Biochemist: The target is a RelE/StbE family mRNA interferase toxin from Turicimonas: MLNLEITNSFKKDLKTCRRRNLDIQKLDYVFQKLLQEEDVSLFKDHALIGNWINHRELHIQSDWLLIYIKTSESIIAVRTGSHADLFETQHH

The starting binder is an antibody Fv: VH: QVQLVQSGAEVKKPGSSVKVSCKASGYTFTEFLISWVRQAPGQGLEYLGIIGPRGGLTNYNEKFKGRVTITADKSTSTAYMELSSLRSEDTAVYYCARTEPLSLGDREVPDVWGQGTMVTVSS VL: DVVMTQSPLSLPVTLGQPASISCRSSQSVNKNSLNVEFYWFQQRPGQSPRRLIYKISNRDSGVPDRFSGSGSGTDFTLKISRVEAEDVGVYYCMQRFLWQYTFGQGTKLEIK

Modelled complex:
Amino acid sequence: MLNLEITNSFKKDLKTCRRRNLDIQKLDYVFQKLLQEEDVSLFKDHALIGNWINHRELHIQSDWLLIYIKTSESIIAVRTGSHADLFETQHH
Amino acid sequence: QVQLVQSGAEVKKPGSSVKVSCKASGYTFTEFLISWVRQAPGQGLEYLGIIGPRGGLTNYNEKFKGRVTITADKSTSTAYMELSSLRSEDTAVYYCARTEPLSLGDREVPDVWGQGTMVTVSS
Amino acid sequence: DVVMTQSPLSLPVTLGQPASISCRSSQSVNKNSLNVEFYWFQQRPGQSPRRLIYKISNRDSGVPDRFSGSGSGTDFTLKISRVEAEDVGVYYCMQRFLWQYTFGQGTKLEIK
Repeated sequence: MLNLEITNSFKKDLKTCRRRNLDIQKLDYVFQKLLQEEDVSLFKDHALIGNWINHRELHIQSDWLLIYIKTSESIIAVRTGSHADLFETQHH
Repeated sequence: QVQLVQSGAEVKKPGSSVKVSCKASGYTFTEFLISWVRQAPGQGLEYLGIIGPRGGLTNYNEKFKGRVTITADKSTSTAYMELSSLRSEDTAVYYCARTEPLSLGDREVPDVWGQGTMVTVSS
Repeated sequence: DVVMTQSPLSLPVTLGQPASISCRSSQSVNKNSLNVEFYWFQQRPGQSPRRLIYKISNRDSGVPDRFSGSGSGTDFTLKISRVEAEDVGVYYCMQRFLWQYTFGQGTKLEIK
């Protein structure tokens, strides 16, 4: 069974998801599937390219994405949120 | 006041089924998971399964997969656990408990348990 | 499957003396891993279980500071610095892996 690791960016994204009343129980369920190395193709899981090389993306639901890295030992949750949140620049 | 109130004691014959209810009050039912745990007389605690009431997603202890079904009714804030093909070793107190989804942080959420439901399986 | 092994299973203690309960997991808890959580529960006679410690060492609200949890890897400990009469009951360790839970066998604490 894989380990779960998260980034500081993911922690910030998670707070935003909670404020938007997104179903965190569904995020937990997706993590369970990933960590047990079960089939996640139903979530439209796929590899990313370019600046996101070695990252994967899946859809928790319509307009709710998870970006993660899978290693031999871990799932690293990198970002989560809407397409706009994840792929539009916010400079702070 | 946050509460989980379970249905009353039941006496069942082997081979039958039992369905225990767990009614939540004092909090938003869909924000938390409901887990089910049992305790045979004089024995330890044993996990059965869990439900996310908002989406109805479930996970079961593999030992009971195929015999246990957990459901939730959002309109009545009630979770249910059904155990089929009952055997004498299923005699136990069955508890529901409120569980936080994986928080990924340092948050503390108060632990809440139902009062327990005694299920006796005898011929 | 994860196995949680508690020691001792029976713990008679003199009032005012310390008590220590050990729990060993068959699956290591990596300190950098966030999907595995470790808990201690108390069950007083005739009552539902009550969570005492979450995430190895954090006391729940209303839990006296004489209770402490520690450990890492596969080895975890619940300590009571001075046992009081109200501490009688059964203590369970529990490992949570996401939506999977595994309890230890329990340790019955009694006043001798």

Where do they meet?

Structural biologist: All structures and binding effects here are computed, not measured. Numbering is sequential along each chain, not by antibody convention.

The heavy-chain loops gather around a target helix bearing Gln25, Asp28 and Gln32, with heavy-chain Arg54 reaching target Asn21 in the preceding loop. Light-chain CDR3 lies against the same helix, while light-chain CDR1 hydrogen-bonds to the target's N-terminal backbone.

Biochemist: With the starting design as the reference, is heavy-chain Phe32→His + Gly55→Leu tighter or looser?

Structural biologist: Much looser, in prediction. The original residues only graze target Gln25 and Asp23, respectively. The variant cannot be placed reliably, but leucine may need room that glycine does not.

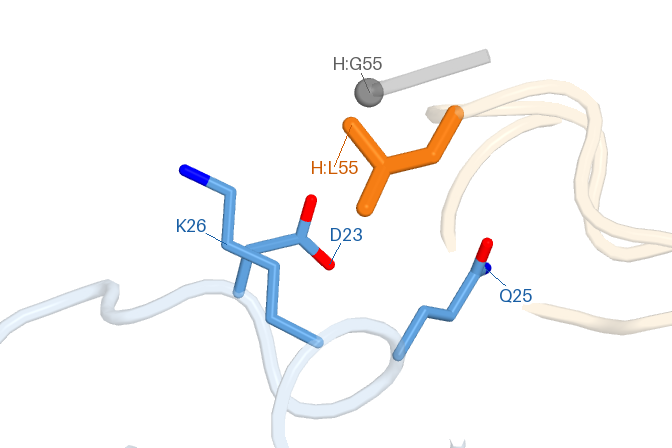
Heavy-chain Gly55→Leu near target Asp23, Gln25 and Lys26, with the old residue gray, the new orange and the target's blue. These views use one predicted model apiece and draw its polar contacts as dashes; only those that persist from model to model count as bonds in the text.

Biochemist: What does heavy-chain Leu57→Ser + Leu102→Tyr do to the interaction?

Structural biologist: It greatly loosens the modelled interaction, leaving no dependable pose. Serine probably forfeits Leu57's packing against target Lys26 and Tyr29, while bulky tyrosine might disturb position 102's backbone hydrogen bond to target Asp28.

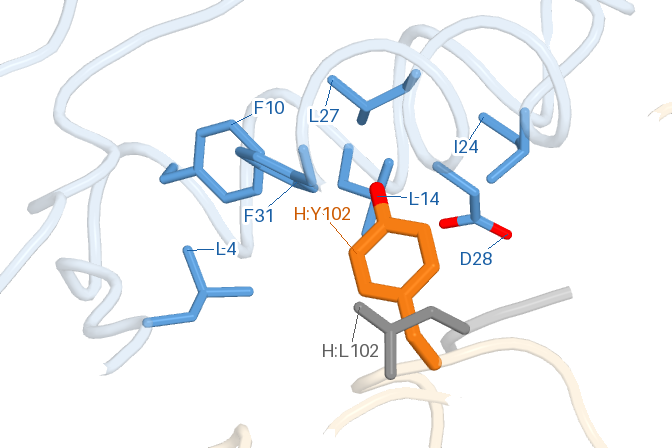
Heavy-chain Leu102→Tyr near target Leu27, Asp28 and Phe31.

Biochemist: How does heavy-chain Pro101→Tyr + light-chain Asn32→Ile + Asn35→Met + Trp99→His affect binding strength?

Structural biologist: Predicted strength drops sharply, and the new contacts are uncertain. The first two positions had little contact, but Asn35 hydrogen-bonded to the backbone of target Leu2 and Leu4, and Trp99 covered target Gln25, Asp28 and Tyr29. Methionine cannot donate those bonds, and histidine offers less surface, so either could contribute.

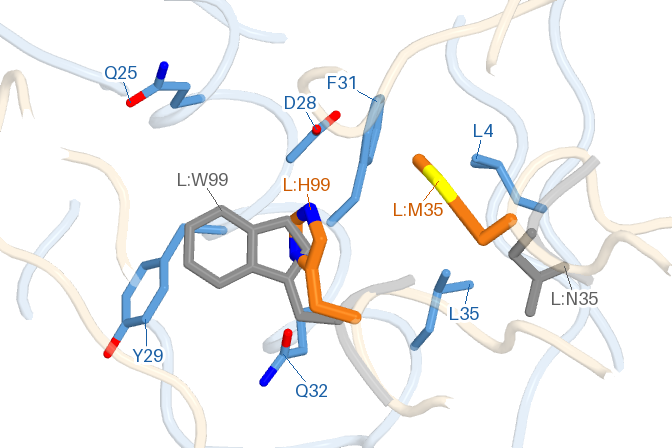
Light-chain Asn35→Met + Trp99→His, overlaid on the reference pose near target Leu4, Asp28 and Tyr29.

Biochemist: Is heavy-chain Asn59→Pro + Leu104→Lys tighter or looser?

Structural biologist: Far looser, as modelled, with no trustworthy placement. Proline cannot reproduce Asn59's hydrogen bond to target Gln32, and lysine brings charge where leucine met the nonpolar target Ile6 and Leu14. Both are plausible costs.

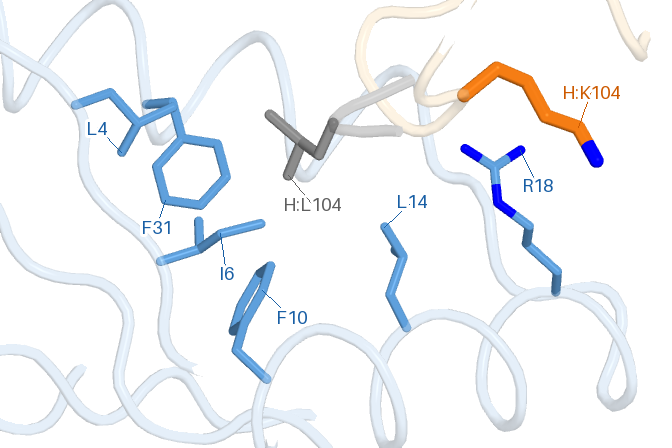
Heavy-chain Leu104→Lys, overlaid on the reference pose near target Ile6, Leu14 and Arg18.

Biochemist: What does heavy-chain Leu102→Ile + Arg107→Glu do?

Structural biologist: It tightens the predicted interaction and becomes the reference. The contacts do not explain why: Ile102 keeps the backbone bond to target Asp28, and neither residue at 107 has a steady partner. The charge reversal might suit basic target residues nearby.

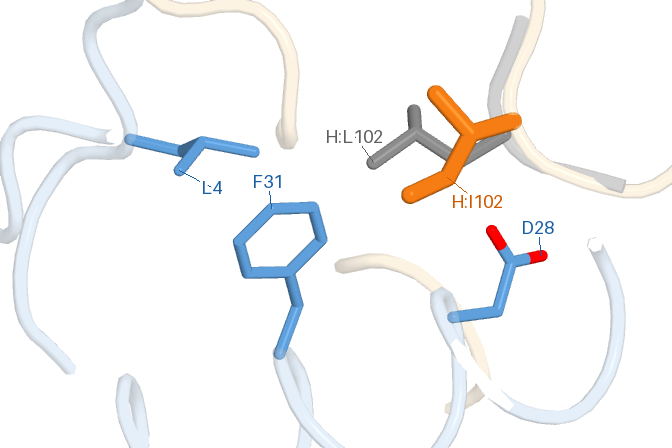
Heavy-chain Leu102→Ile near target Leu4, Asp28 and Phe31.

Biochemist: What is the impact of heavy-chain Gly52→Ser + light-chain Phe97→His?

Structural biologist: Computed binding strength decreases. Histidine still touches target Met1, and serine adds a hydrogen bond to target Gln25. However, heavy-chain Arg54 loses its bond to that glutamine, and light-chain Trp99 loses packing against target Gln25 and Gln32. The new bond may displace better contacts.

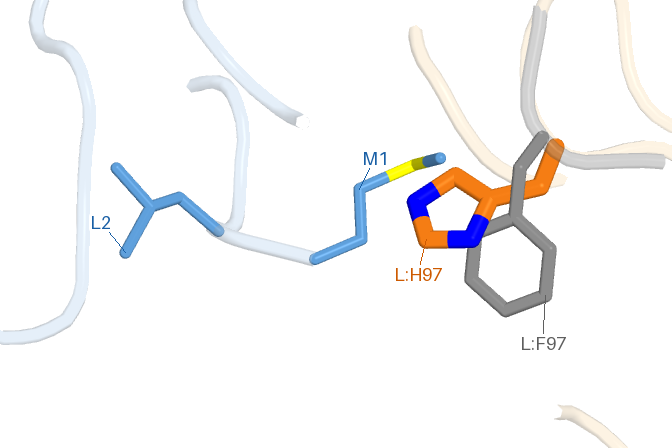
Light-chain Phe97→His beside target Met1 and Leu2.

Biochemist: Is heavy-chain Glu31→Arg + Phe32→Tyr + Gly55→Pro + light-chain Asn35→Gln tighter or looser?

Structural biologist: Looser, by prediction. Positions 31 and 32 remain peripheral, Gln35 preserves asparagine's contacts, and proline adds packing against target Asp23, Gln25 and Lys26. No lost contact accounts for it, though proline may strain the loop.

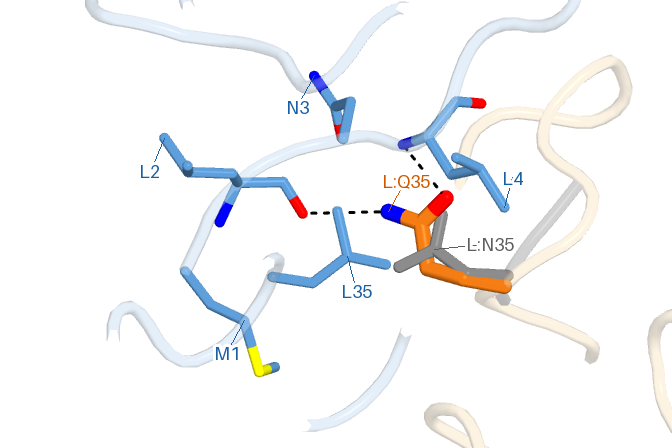
Light-chain Asn35→Gln near target Leu2, Leu4 and Leu35.

Biochemist: What does light-chain Asn35→Ser + Leu98→Ala do to the interaction?

Structural biologist: It tightens the modelled interaction, and both substitutions carry forward. Serine keeps the bonds to the backbone of target Leu2 and Leu4 but leaves Asn3; alanine keeps target Gln32 and Leu35 but leaves Phe31. Meanwhile, light-chain Gln27 reaches target Met1, light-chain Phe97 reaches target Gln36, and the heavy-chain Phe32 backbone bonds to target Gln25. Smaller side chains may let the surfaces settle together.

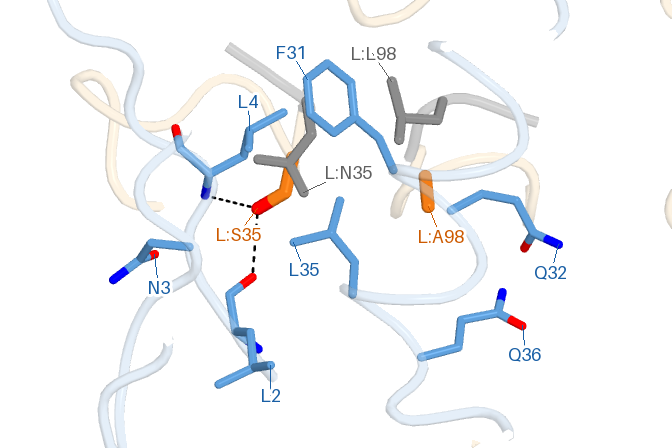
Light-chain Asn35→Ser + Leu98→Ala near target Leu4, Gln32 and Leu35.

Biochemist: How does light-chain Asn30→Val + Asn32→Lys affect binding strength?

Structural biologist: It is predicted to decrease. Valine makes fuller contact with target Asn3, and position 32 brushes target Glu5 instead of Leu4. These small changes offer no clear explanation.

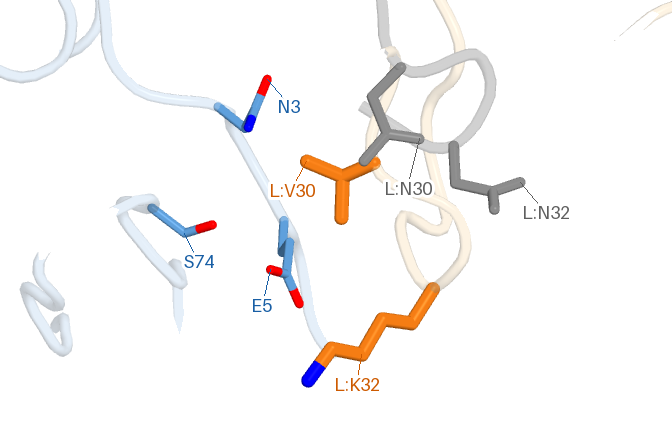
Light-chain Asn30→Val + Asn32→Lys near target Asn3 and Glu5.

Biochemist: Is heavy-chain Thr58→Ile + Ser103→Arg + light-chain Ser33→Arg + Leu34→Val tighter or looser?

Structural biologist: Much looser in the model. Val34 retains leucine's contacts, but the arginines give up the serines' hydrogen bonds, from 103 to target Asp28 and from 33 to target Leu4. The binder shifts, and although the Ile58 backbone bonds to target Gln32, heavy-chain Arg54 releases target Asn21. The arginines may be too long here.

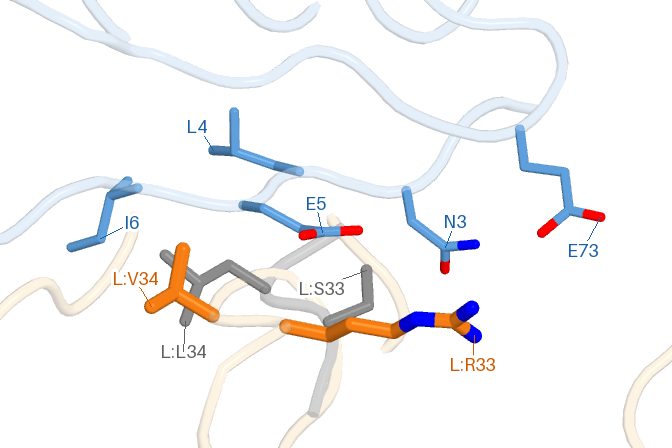
Light-chain Ser33→Arg + Leu34→Val near target Asn3, Leu4 and Ile6.

Biochemist: What does heavy-chain Phe32→Tyr + Arg54→Thr do?

Structural biologist: It greatly loosens the computed interaction. Tyrosine keeps the backbone bond to target Gln25. Threonine adds a bond to that glutamine but loses arginine's hydrogen bonds to target Asn21 and Leu22, suggesting that reaching this loop matters.

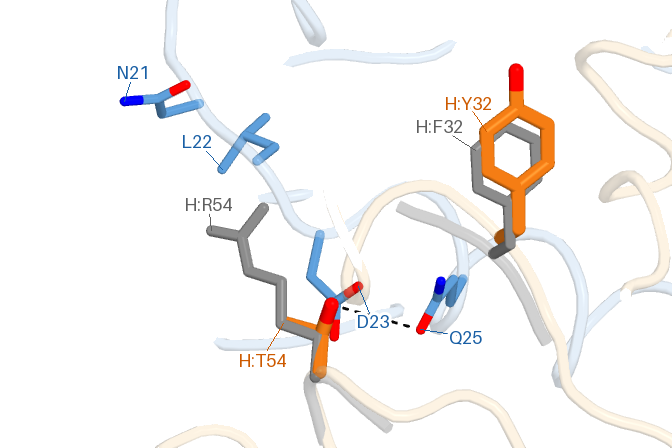
Heavy-chain Phe32→Tyr + Arg54→Thr near target Asn21, Leu22 and Gln25.

Biochemist: What is the impact of heavy-chain Phe32→Leu + Ile102→Arg?

Structural biologist: Expected binding strength decreases. Arginine trades packing against target Asp28 for a salt bridge, but three hydrogen bonds disappear: heavy-chain position 32 to target Gln25, heavy-chain Arg54 to target Leu22, and light-chain Ser33 to target Leu4. The charge pair apparently cannot compensate.

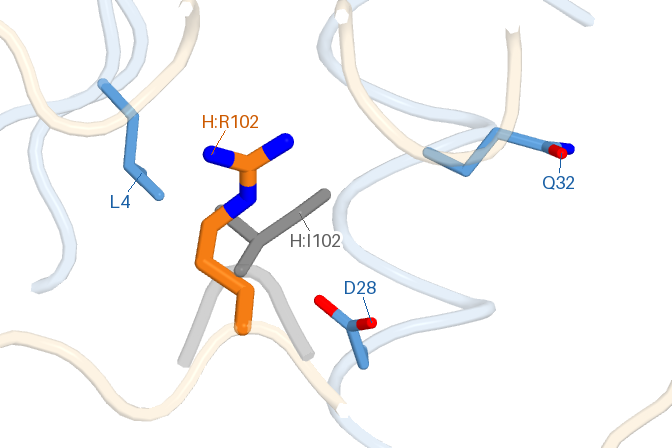
Heavy-chain Ile102→Arg near target Leu4, Asp28 and Gln32.

Biochemist: Is heavy-chain Arg54→Ile + Thr58→Val + Leu104→Ile + light-chain Ser35→Arg tighter or looser?

Structural biologist: Far looser, as predicted. Ile54 loses the bonds to target Asn21 and Leu22, and Arg35 those to target Leu2 and Leu4. Position 104 withdraws from target Arg18, while 58 stays marginal. Disrupting both backbone attachments probably matters most.

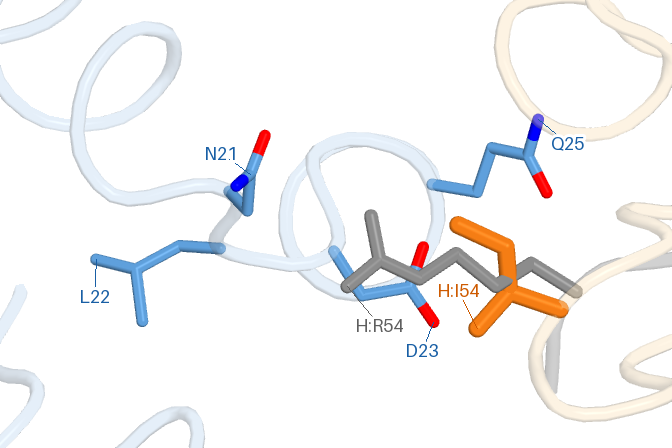
Heavy-chain Arg54→Ile near target Asn21, Leu22 and Asp23.

Biochemist: What does heavy-chain Asn59→Tyr + Pro101→Met + Ser103→Val + light-chain Ser35→Ala do?

Structural biologist: It greatly tightens the predicted interaction, and all four enter the reference. Tyr59 rests against target Gln32, which asparagine only skimmed, and hydrogen-bonds to target Gln36. Met101 extends proline's contact with target Asp28 to Ile24 and Gln25. Val103 gives up serine's side-chain bond to target Asp28, keeps the backbone one, and meets target Phe10 and Phe31.

Ala35 sheds serine's hydrogen bonds but fits against target Asn3, Leu4 and Leu35. Elsewhere, heavy-chain Glu107 gains a salt bridge with target Arg18, and light-chain Asn30 bonds to target Asn3. Burying more nonpolar surface plausibly helps, though no single substitution can take the credit.

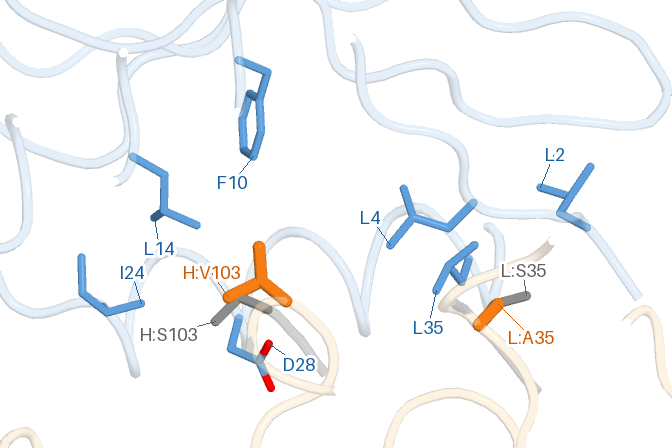
Heavy-chain Ser103→Val + light-chain Ser35→Ala near target Leu4, Phe10 and Asp28.

Biochemist: How does heavy-chain Arg54→Leu + light-chain Ala98→Thr affect binding strength?

Structural biologist: Modelled strength decreases. Threonine keeps alanine's packing and adds a hydrogen bond to target Gln36, but leucine cannot supply arginine's bonds to target Asn21 and Leu22, probably the larger effect.

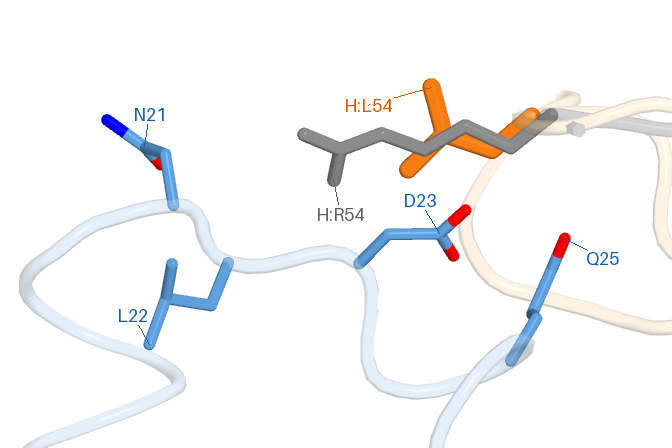
Heavy-chain Arg54→Leu near target Asn21, Leu22 and Asp23.

Biochemist: Is heavy-chain Gly52→Tyr + Arg54→Gly + Leu104→Tyr + light-chain Phe97→Trp tighter or looser?

Structural biologist: Much looser in prediction, with no credible arrangement. Glycine removes the side chain holding target Asn21, while the larger aromatics might crowd target Gln25, Arg18 and Met1, respectively.

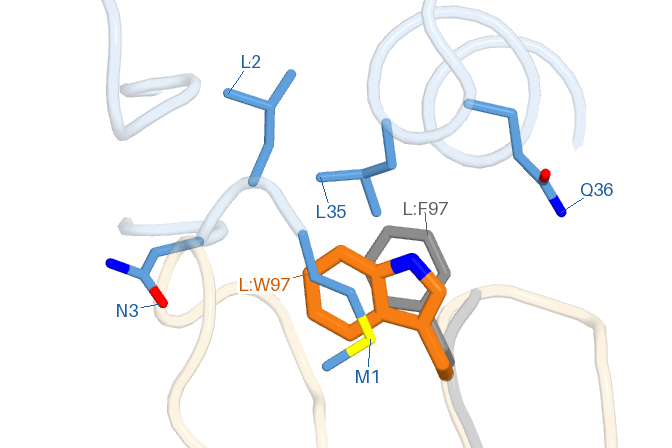
Light-chain Phe97→Trp, overlaid on the reference pose near target Met1, Leu35 and Gln36.

Biochemist: What does heavy-chain Gly55→Ala + Thr58→Glu do?

Structural biologist: It greatly loosens the computed interaction. Both formerly marginal positions gain contacts, alanine with target Gln25, Lys26 and Tyr29, and glutamate's backbone with target Gln32. But the binder moves: heavy-chain Arg54 exchanges its bonds to target Asn21 for a salt bridge with Asp23, and heavy-chain Phe32 loses its bond to target Gln25. Even a methyl group at 55 may push the loop out of place.

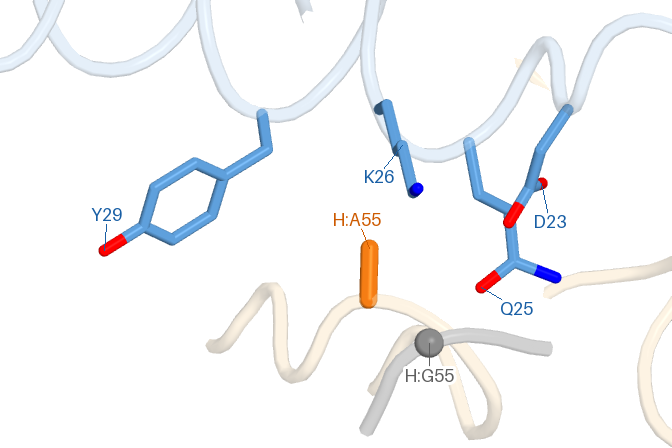
Heavy-chain Gly55→Ala near target Gln25, Lys26 and Tyr29.

Biochemist: Which design is best overall?

Structural biologist: The one carrying heavy-chain Asn59→Tyr + Pro101→Met + Leu102→Ile + Ser103→Val + Arg107→Glu and light-chain Asn35→Ala + Leu98→Ala. It is predicted to bind far better than the start, with a confidently modelled interface: VH: QVQLVQSGAEVKKPGSSVKVSCKASGYTFTEFLISWVRQAPGQGLEYLGIIGPRGGLTYYNEKFKGRVTITADKSTSTAYMELSSLRSEDTAVYYCARTEMIVLGDEEVPDVWGQGTMVTVSS VL: DVVMTQSPLSLPVTLGQPASISCRSSQSVNKNSLAVEFYWFQQRPGQSPRRLIYKISNRDSGVPDRFSGSGSGTDFTLKISRVEAEDVGVYYCMQRFAWQYTFGQGTKLEIK

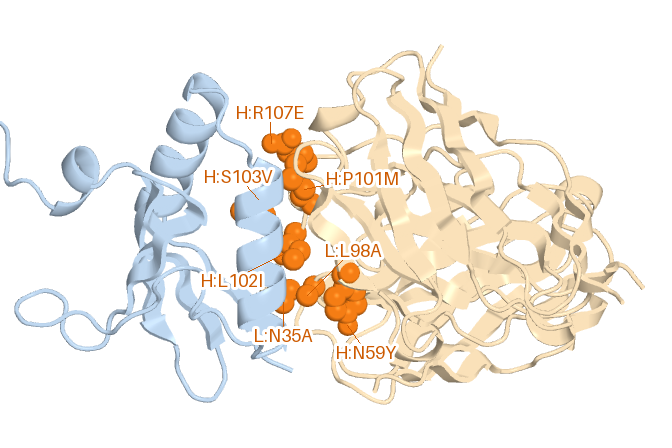
The final complex, with the target pale blue, the binder pale orange and the substituted side chains as orange spheres.

Biochemist: What does this target want from a binder?

Structural biologist: Substitutions always came in groups, so individual preferences are inferences. The predictions favor preserved polar anchors: heavy-chain Arg54 on target Asn21 and Leu22, heavy-chain backbone bonds to target Gln25 and Asp28, and the light-chain Leu34 backbone paired with target Leu4.

Around these, they favor nonpolar heavy-chain Met101, Ile102 and Val103 against the helix, aromatic heavy-chain Tyr59 and light-chain Trp99 alongside, and acidic heavy-chain Glu107 facing target Arg18. Small residues suit light-chain 35 and 98, where fit seems to outweigh hydrogen bonding.

They disfavor variants that replace heavy-chain Phe32, Arg54 or Leu104, add side chains at heavy-chain Gly52 or Gly55, lengthen light-chain 35, or put arginine at heavy-chain 102 or 103. Added contacts appear to help only while the main anchors stay in place.